The target is the ECF RNA polymerase sigma factor SigW, from a bioreactor metagenome.

Target sequence: MEHNMQQAARPDIRTADGFAAAVKQTERLLFAASYAILGNGDACADVVQGALMKAWEHRGSLKNGAQFKSWLVQIVQNESKNFLRRKPNLPLDENIPSAEEDQNHIDVKQAVNALPESARLIVMLYYFERYSVKDICGLLDLPEGTVHSRLARAREQLRKELPDYANVR

Starting minibinder sequence: MSEEEEEEKARRWLEARRKVYRKARELIRLFIKLADIIIRRRVIKDDEEDEEVKELRKEVEEAREEYSKLLRELLSIP

Predicted complex (target, then binder):
Amino acid sequence: MEHNMQQAARPDIRTADGFAAAVKQTERLLFAASYAILGNGDACADVVQGALMKAWEHRGSLKNGAQFKSWLVQIVQNESKNFLRRKPNLPLDENIPSAEEDQNHIDVKQAVNALPESARLIVMLYYFERYSVKDICGLLDLPEGTVHSRLARAREQLRKELPDYANVR
Amino acid sequence: MSEEEEEEKARRWLEARRKVYRKARELIRLFIKLADIIIRRRVIKDDEEDEEVKELRKEVEEAREEYSKLLRELLSIP
């Protein structure tokens, strides 16, 4: 994480303390990755926890600790896809009304969820998590041109679907 | 290890796992709520944070700390 001023070394994921600390550095990313696939927060909680237990059990197989974040994201993505295969009728959160939501705000949530899965995660990482394109490339193992093009197309789609689009960056 | 000791360890593990799971559900709900507000503001309007967003960020951070603590406790059970 860019704000991590020398904590110095990466946490030692072979220990409970180190693994939990490393997870804390990645938890929003993990939930974002799962939510981009599942669209259901309760299912994401289940899948991410199962993925973390698998990662803990197999922590000795990670050869390069610097790859912990991307390694864990892949486990979470795979488990999310497996979950969806087992539960293809999983309800989407966007189809569940919220008494607290403003009517104007529903359009943004629906517009983002209407994006293709591959673009949805990139949008969440870029706008919500504030990852740079370069960081997204390394995290998702994608060419920079692919990330740029997916962001550009996502912005264009959001611009078409949202009346007050002038502030999209 | 005696059968009684194995049963007590299993019970502690299951209880710790339930705590982690419950906190994870709370945390993801808070993340989704915060993400919706932030994305909406960056897509539609200027990125201004009012008292509601500041309070939500505080709730998120508190849940993150508790989640990390509960996860550490779970993983420490042999």

All structures, and all gains, losses and ties in binding, were computed rather than measured.

## Round 1: Leu74 to Gly

Leu74, in the binder's second helix, rested against target Met53. Its replacement with Gly came out far behind the starting design in the prediction and was dropped. The variant could not be placed reliably on the target. Glycine probably cost both a hydrophobic contact and helix stability.

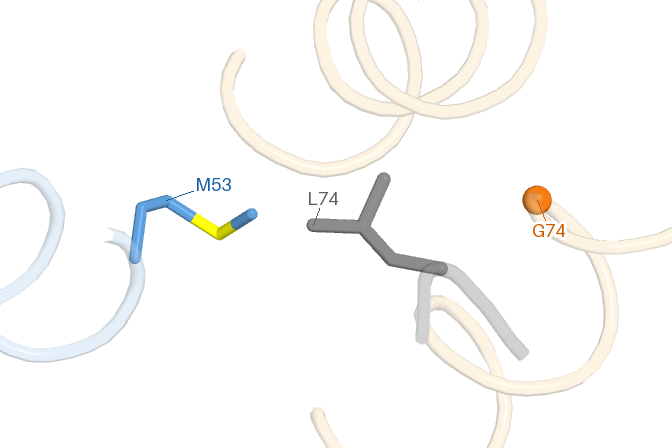
Leu74 to Gly laid onto the starting pose near target Met53, with the old side chain gray, the new residue orange and the target's residues blue. These views use one predicted model apiece and draw its polar contacts as dashes; the text goes by what most predictions agree on, which may be fewer bonds.

## Round 2: Asp36 to Leu

Asp36, in the binder's first helix, sat near the similarly charged target Glu101. Leu came out ahead in the prediction, and this variant became the current lead.

The leucine nestled against target Val108, Lys109 and Val112, so it plausibly helped by trading repulsion for nonpolar packing. Elsewhere, binder Val20 and Tyr21 reached target Gln49 and binder Ile39 reached target Met124, while binder Arg40 lost its hydrogen bond to target His105.

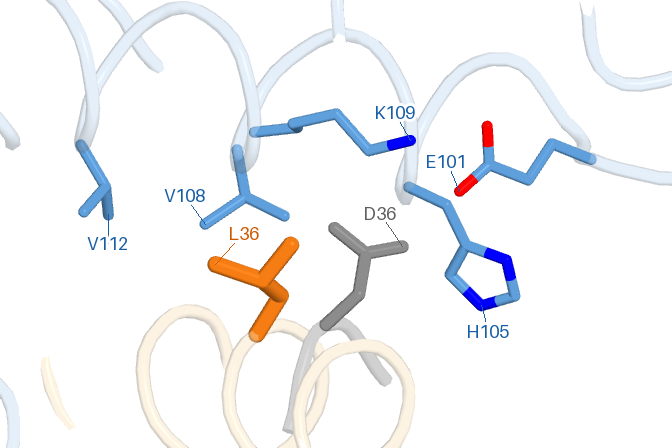
Asp36 to Leu, with target Glu101, Val108, Lys109 and Val112.

## Round 3: Arg72 to Tyr

In the current lead's second helix, Arg72 lay against target Asp17 and Ala20. Tyr finished level in the prediction and was not kept. The ring touched target Ala16 and Asp17, apparently an even exchange.

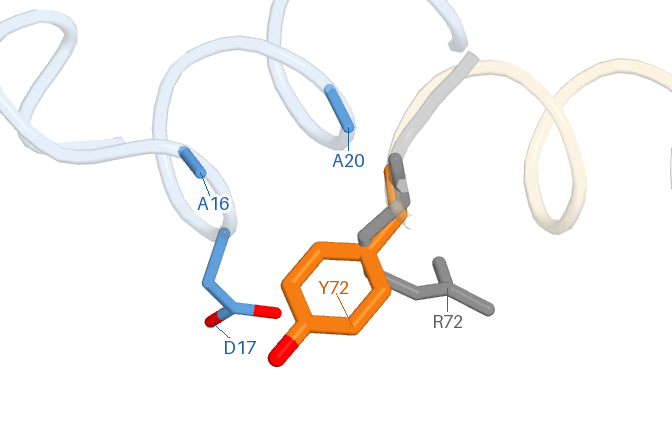
Arg72 to Tyr, with target Ala16, Asp17 and Ala20.

## Round 4: Arg72 to Lys

The same arginine, beside target Asp17 and Ala20, was next changed to the shorter Lys. The prediction was again a tie, and Arg stayed. Lys touched only Ala20, and binder Ile44 lost contact with target Leu162. Together, the two replacements suggested that position 72 had no special need for arginine.

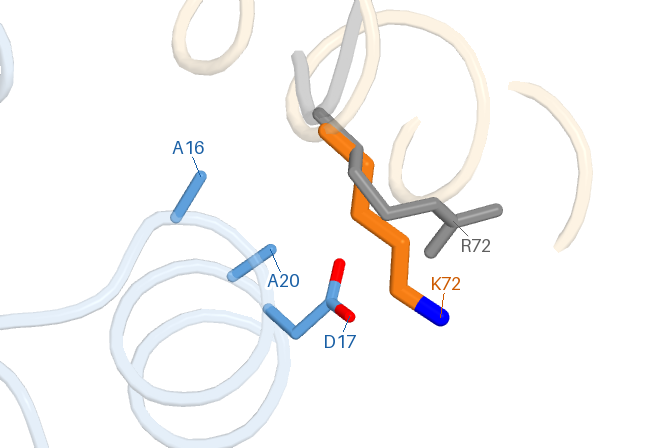
Arg72 to Lys, with target Ala16, Asp17 and Ala20.

## Round 5: Arg29 to Lys

Binder Arg29, in the first helix, formed a salt bridge with target Asp42. Lys made no real difference to predicted binding and was set aside. It only grazed Asp42, which implied that the bridge contributed little.

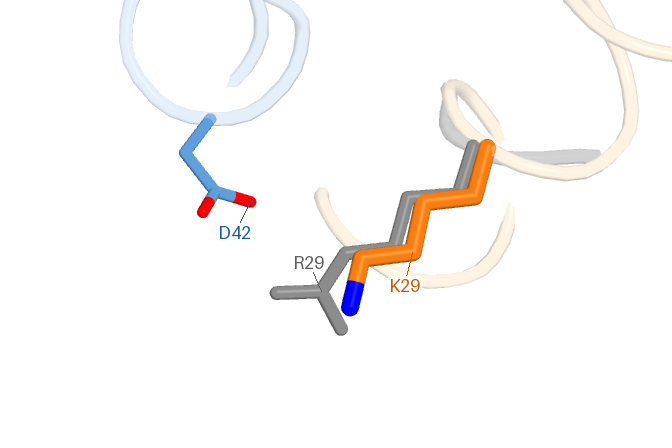
Arg29 to Lys, beside target Asp42.

## Round 6: Arg17 to Ser

Arg17, in the binder's first helix, had no lasting contact with the target. Ser drew even in the prediction and was not adopted. It also found no partner, which probably explained the tolerance, although binder Ile44 parted from target Leu162.

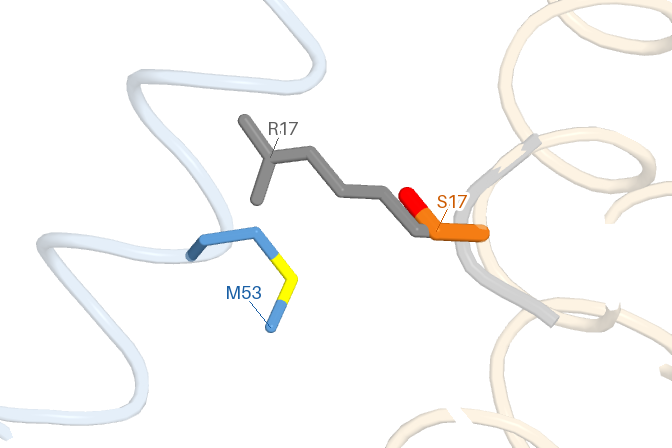
Arg17 to Ser, with target Met53.

## Round 7: Leu36 to Tyr

Binder Leu36 covered target Val108, Lys109 and Val112. Tyr matched it in the prediction, so Leu remained. The ring kept those contacts and added target Tyr35, suggesting room for either aliphatic or aromatic packing. Binder Arg40 gained a salt bridge to target Asp107, while binder Val43 lost its backbone hydrogen bond to target Arg159.

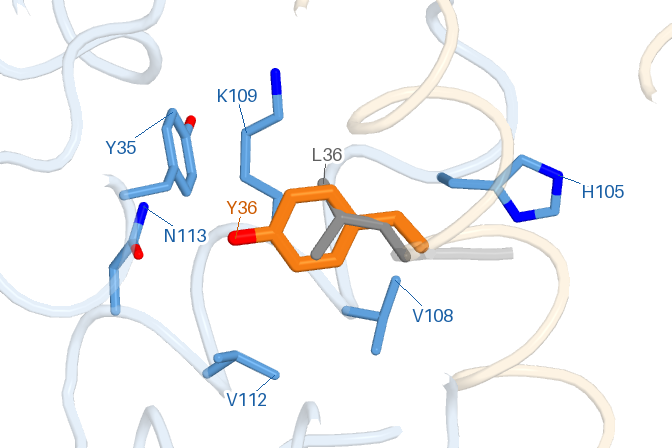
Leu36 to Tyr, among target Tyr35, Val108, Lys109 and Val112.

## Round 8: Glu61 to Leu

Glu61, in the binder's second helix, just brushed target Arg28. Leu came out neither ahead nor behind in the prediction and was left out. It seemingly had nothing to pack against, though elsewhere binder Val43 gained packing with target Arg159.

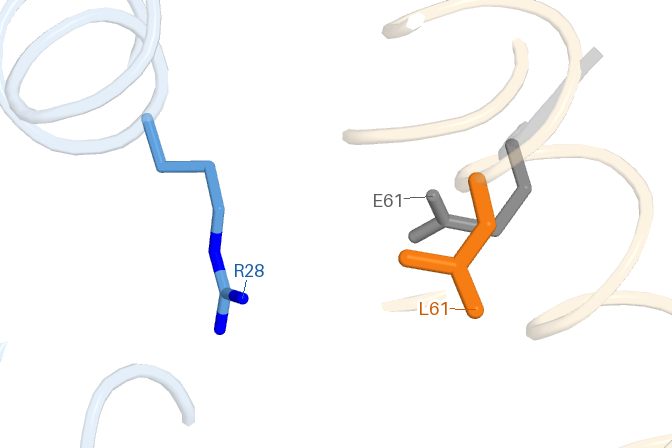
Glu61 to Leu, near target Arg28.

## Round 9: Leu34 to Glu

Binder Leu34, in the first helix, leaned on target Phe128. With Glu the prediction held steady, and the current lead stood. Glu still touched Phe128 and formed a salt bridge with target Arg28. Any benefit may have been offset, as binder Leu36 lost target Val112 and binder Val43 lost its backbone hydrogen bond to target Arg159.

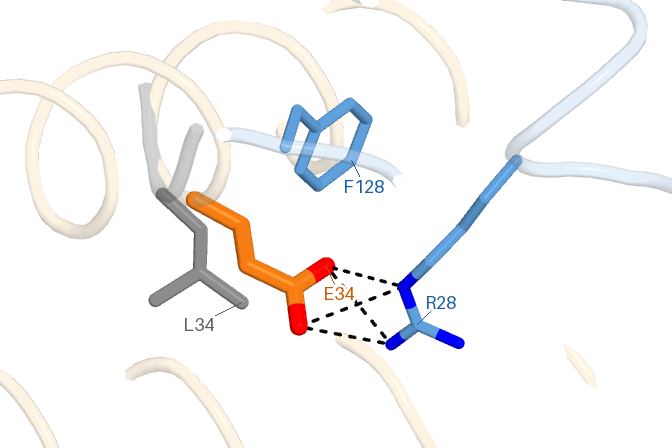
Leu34 to Glu, with target Arg28 and Phe128.

## Round 10: Val20 to Asn

Val20, in the binder's first helix, touched target Gln49. Asn tied in the prediction and was not retained. Its amide hydrogen-bonded to Gln49, which binder Arg17 also engaged. However, binder Tyr67 lost its own bond to Gln49, and binder Arg25 its salt bridge to target Asp46, so polar contacts seemed merely to be redistributed.

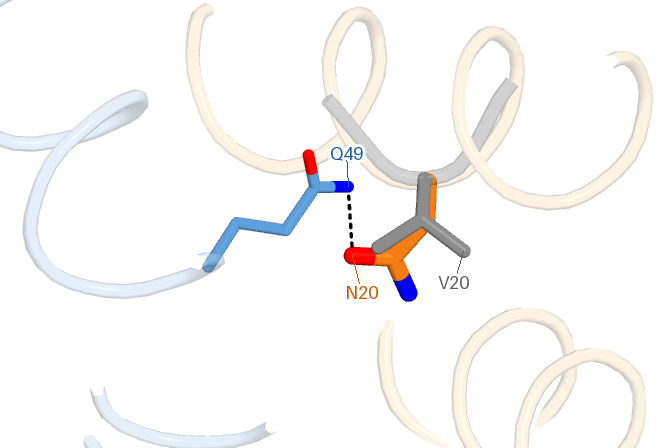
Val20 to Asn, beside target Gln49.

## Round 11: Glu61 to Asp

Binder Glu61, in marginal contact with target Arg28, was shortened to Asp. Predicted binding was about the same, and Glu stayed. Like Leu before it, Asp made no persistent target contact, consistent with a peripheral position.

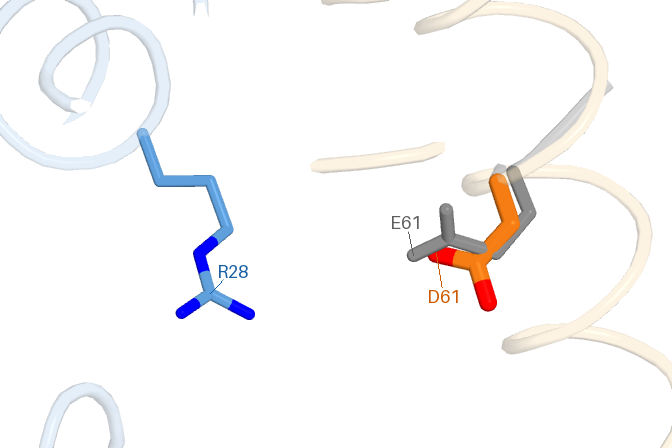
Glu61 to Asp, near target Arg28.

## Round 12: Arg40 to Tyr

Arg40, in the binder's first helix, lay along target Asn104, Val108 and Tyr165. The prediction put Tyr ahead, and it joined Leu36 in the current lead.

The tyrosine packed against target Val108, Leu162 and Tyr165 and hydrogen-bonded to the backbone of target Pro163 and Tyr165. A ring with a polar tip probably suited this mix of hydrophobic side chains and exposed backbone. Nearby, target Asp164 gained packing from binder Ile44 and a salt bridge from binder Lys45, which may also have helped.

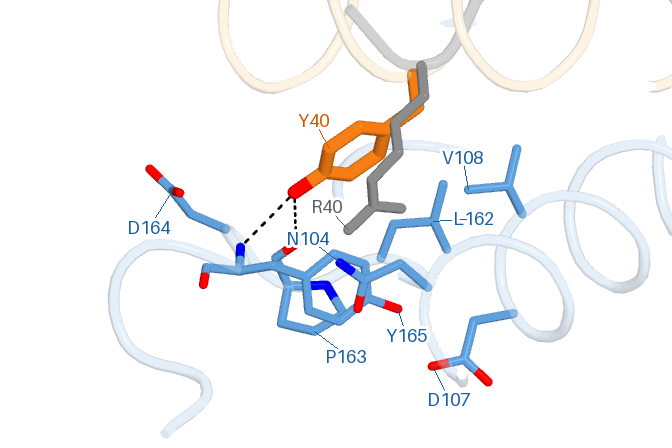
Arg40 to Tyr, with target Val108, Leu162, Pro163, Asp164 and Tyr165.

## Round 13: Arg57 to Glu

Binder Arg57, in the second helix, had no regular partner on the target. Reversing its charge left the prediction level, and the replacement was dropped. Glu had no partner either, the likely reason. Binder Phe31 exchanged target Ala32 and Phe128 for Glu27, with no obvious link to the replacement.

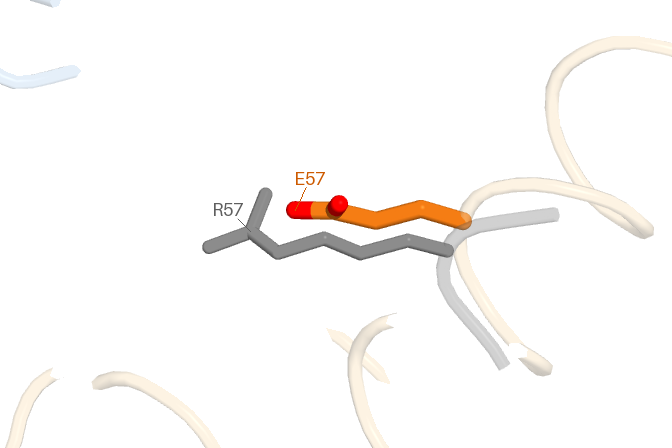
Arg57 to Glu, with no target residue close enough to draw.

## Round 14: Arg64 to Leu

Arg64, in the binder's second helix, hydrogen-bonded to the backbone of target Lys24 and formed a salt bridge with target Glu27, but sat near the positive target Arg28. Leu ran even in the prediction and was not kept. It packed against Lys24 and Glu27, and binder Tyr67 also reached Glu27. Packing and reduced repulsion may have balanced the lost polar bonds.

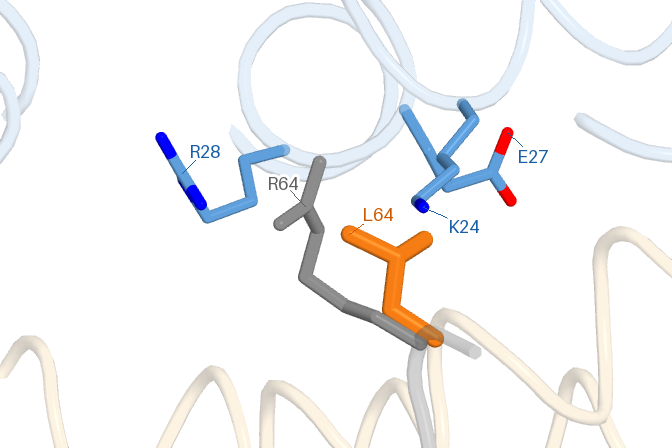
Arg64 to Leu, with target Lys24, Glu27 and Arg28.

## Round 15: Phe31 to Tyr

Binder Phe31, in the first helix, contacted the target's Arg28, Phe31, Ala32 and Phe128. The prediction did not separate Tyr from Phe, which stayed. Tyr gained a hydrogen bond to target Glu27 but gave up Ala32 and Phe128, and binder Lys45 lost its bridge to target Asp164. These changes possibly cancelled out.

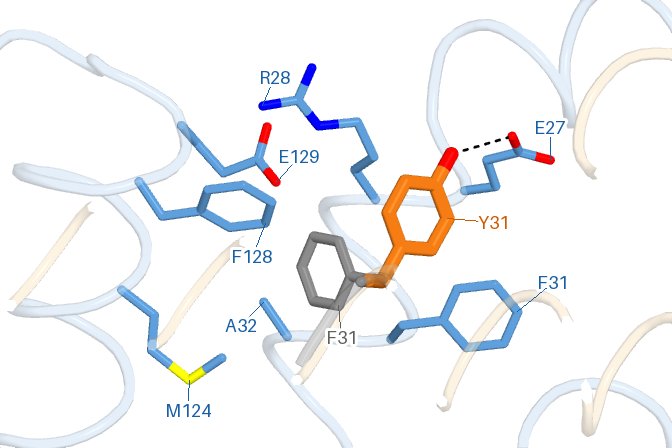
Binder Phe31 to Tyr, with target Glu27, Arg28, Phe31, Ala32 and Phe128.

## Round 16: Glu48 to Thr

Glu48, in the loop between the binder's helices, made no sustained target contact. Thr came out level in the prediction and was not adopted. It did not engage the target either, so there was presumably little to gain or lose.

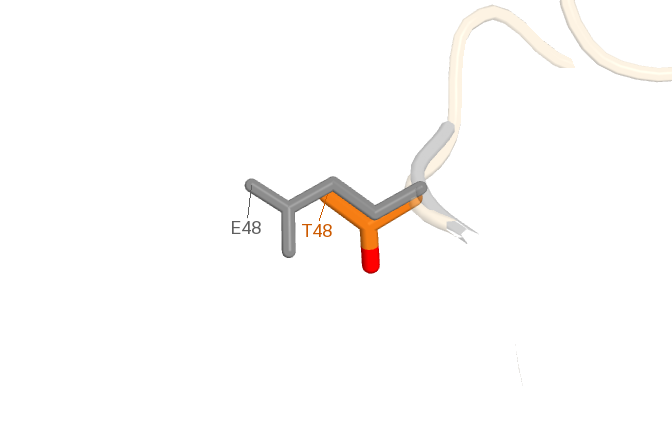
Glu48 to Thr, with no target residue within drawing range.

## Round 17: Ile39 to Phe

Binder Ile39, in the first helix, sat against target Val123 and Met124. Phe kept pace in the prediction without displacing the current lead. The ring instead met target Val108, Tyr127, Phe128 and Leu158, while binder Phe31 and Leu34 lost contact with Phe128. The added bulk apparently rearranged the packing without improving it.

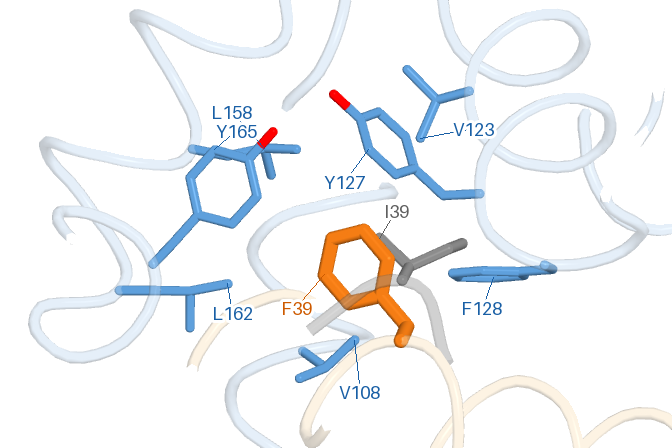
Ile39 to Phe, among target Val108, Val123, Tyr127, Phe128 and Leu158.

## Round 18: Leu75 to Phe

Leu75, late in the binder's second helix, touched target Ala16, Phe19, Met53 and Trp56. Phe ended even in the prediction, so Leu was retained. The ring met the same residues, suggesting that either hydrophobic shape could cover this patch. Binder Leu71 traded target Ala20 for Leu52.

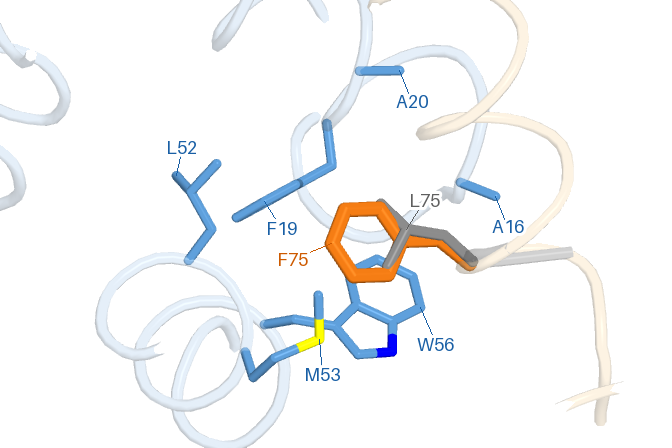
Leu75 to Phe, with target Ala16, Phe19, Met53 and Trp56.

## The resulting design

The best design carried Asp36 to Leu and Arg40 to Tyr, and came out far ahead of the start in the prediction, with a confidently modelled interface.

Final sequence: MSEEEEEEKARRWLEARRKVYRKARELIRLFIKLALIIIYRRVIKDDEEDEEVKELRKEVEEAREEYSKLLRELLSIP

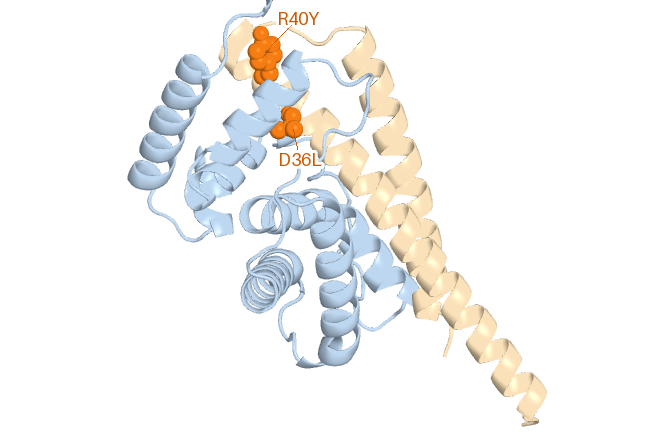
The final complex, with the target pale blue, the binder pale orange and the changed side chains, Leu36 and Tyr40, as orange spheres.

The predictions favored hydrophobic packing around target Val108, with Leu or Tyr at binder position 36, and Tyr at 40, where it could also bond to the target's backbone. Nonpolar side chains at binder positions 31, 34, 35, 38 and 39 covered the region around target Met124 and Phe128, although Tyr31, Glu34 and Phe39 were each tolerated. On the second helix, binder Leu71, Leu74 and Leu75 covered the patch containing target Phe19, Val23, Met53 and Trp56, with Phe serving equally at 75.

The predictions argued against glycine at binder position 74 and against Asp at 36, near target Glu101. They gave no clear reward for reworking the polar contacts at binder positions 20, 29, 64 and 72, or for replacing residues that scarcely reached the target.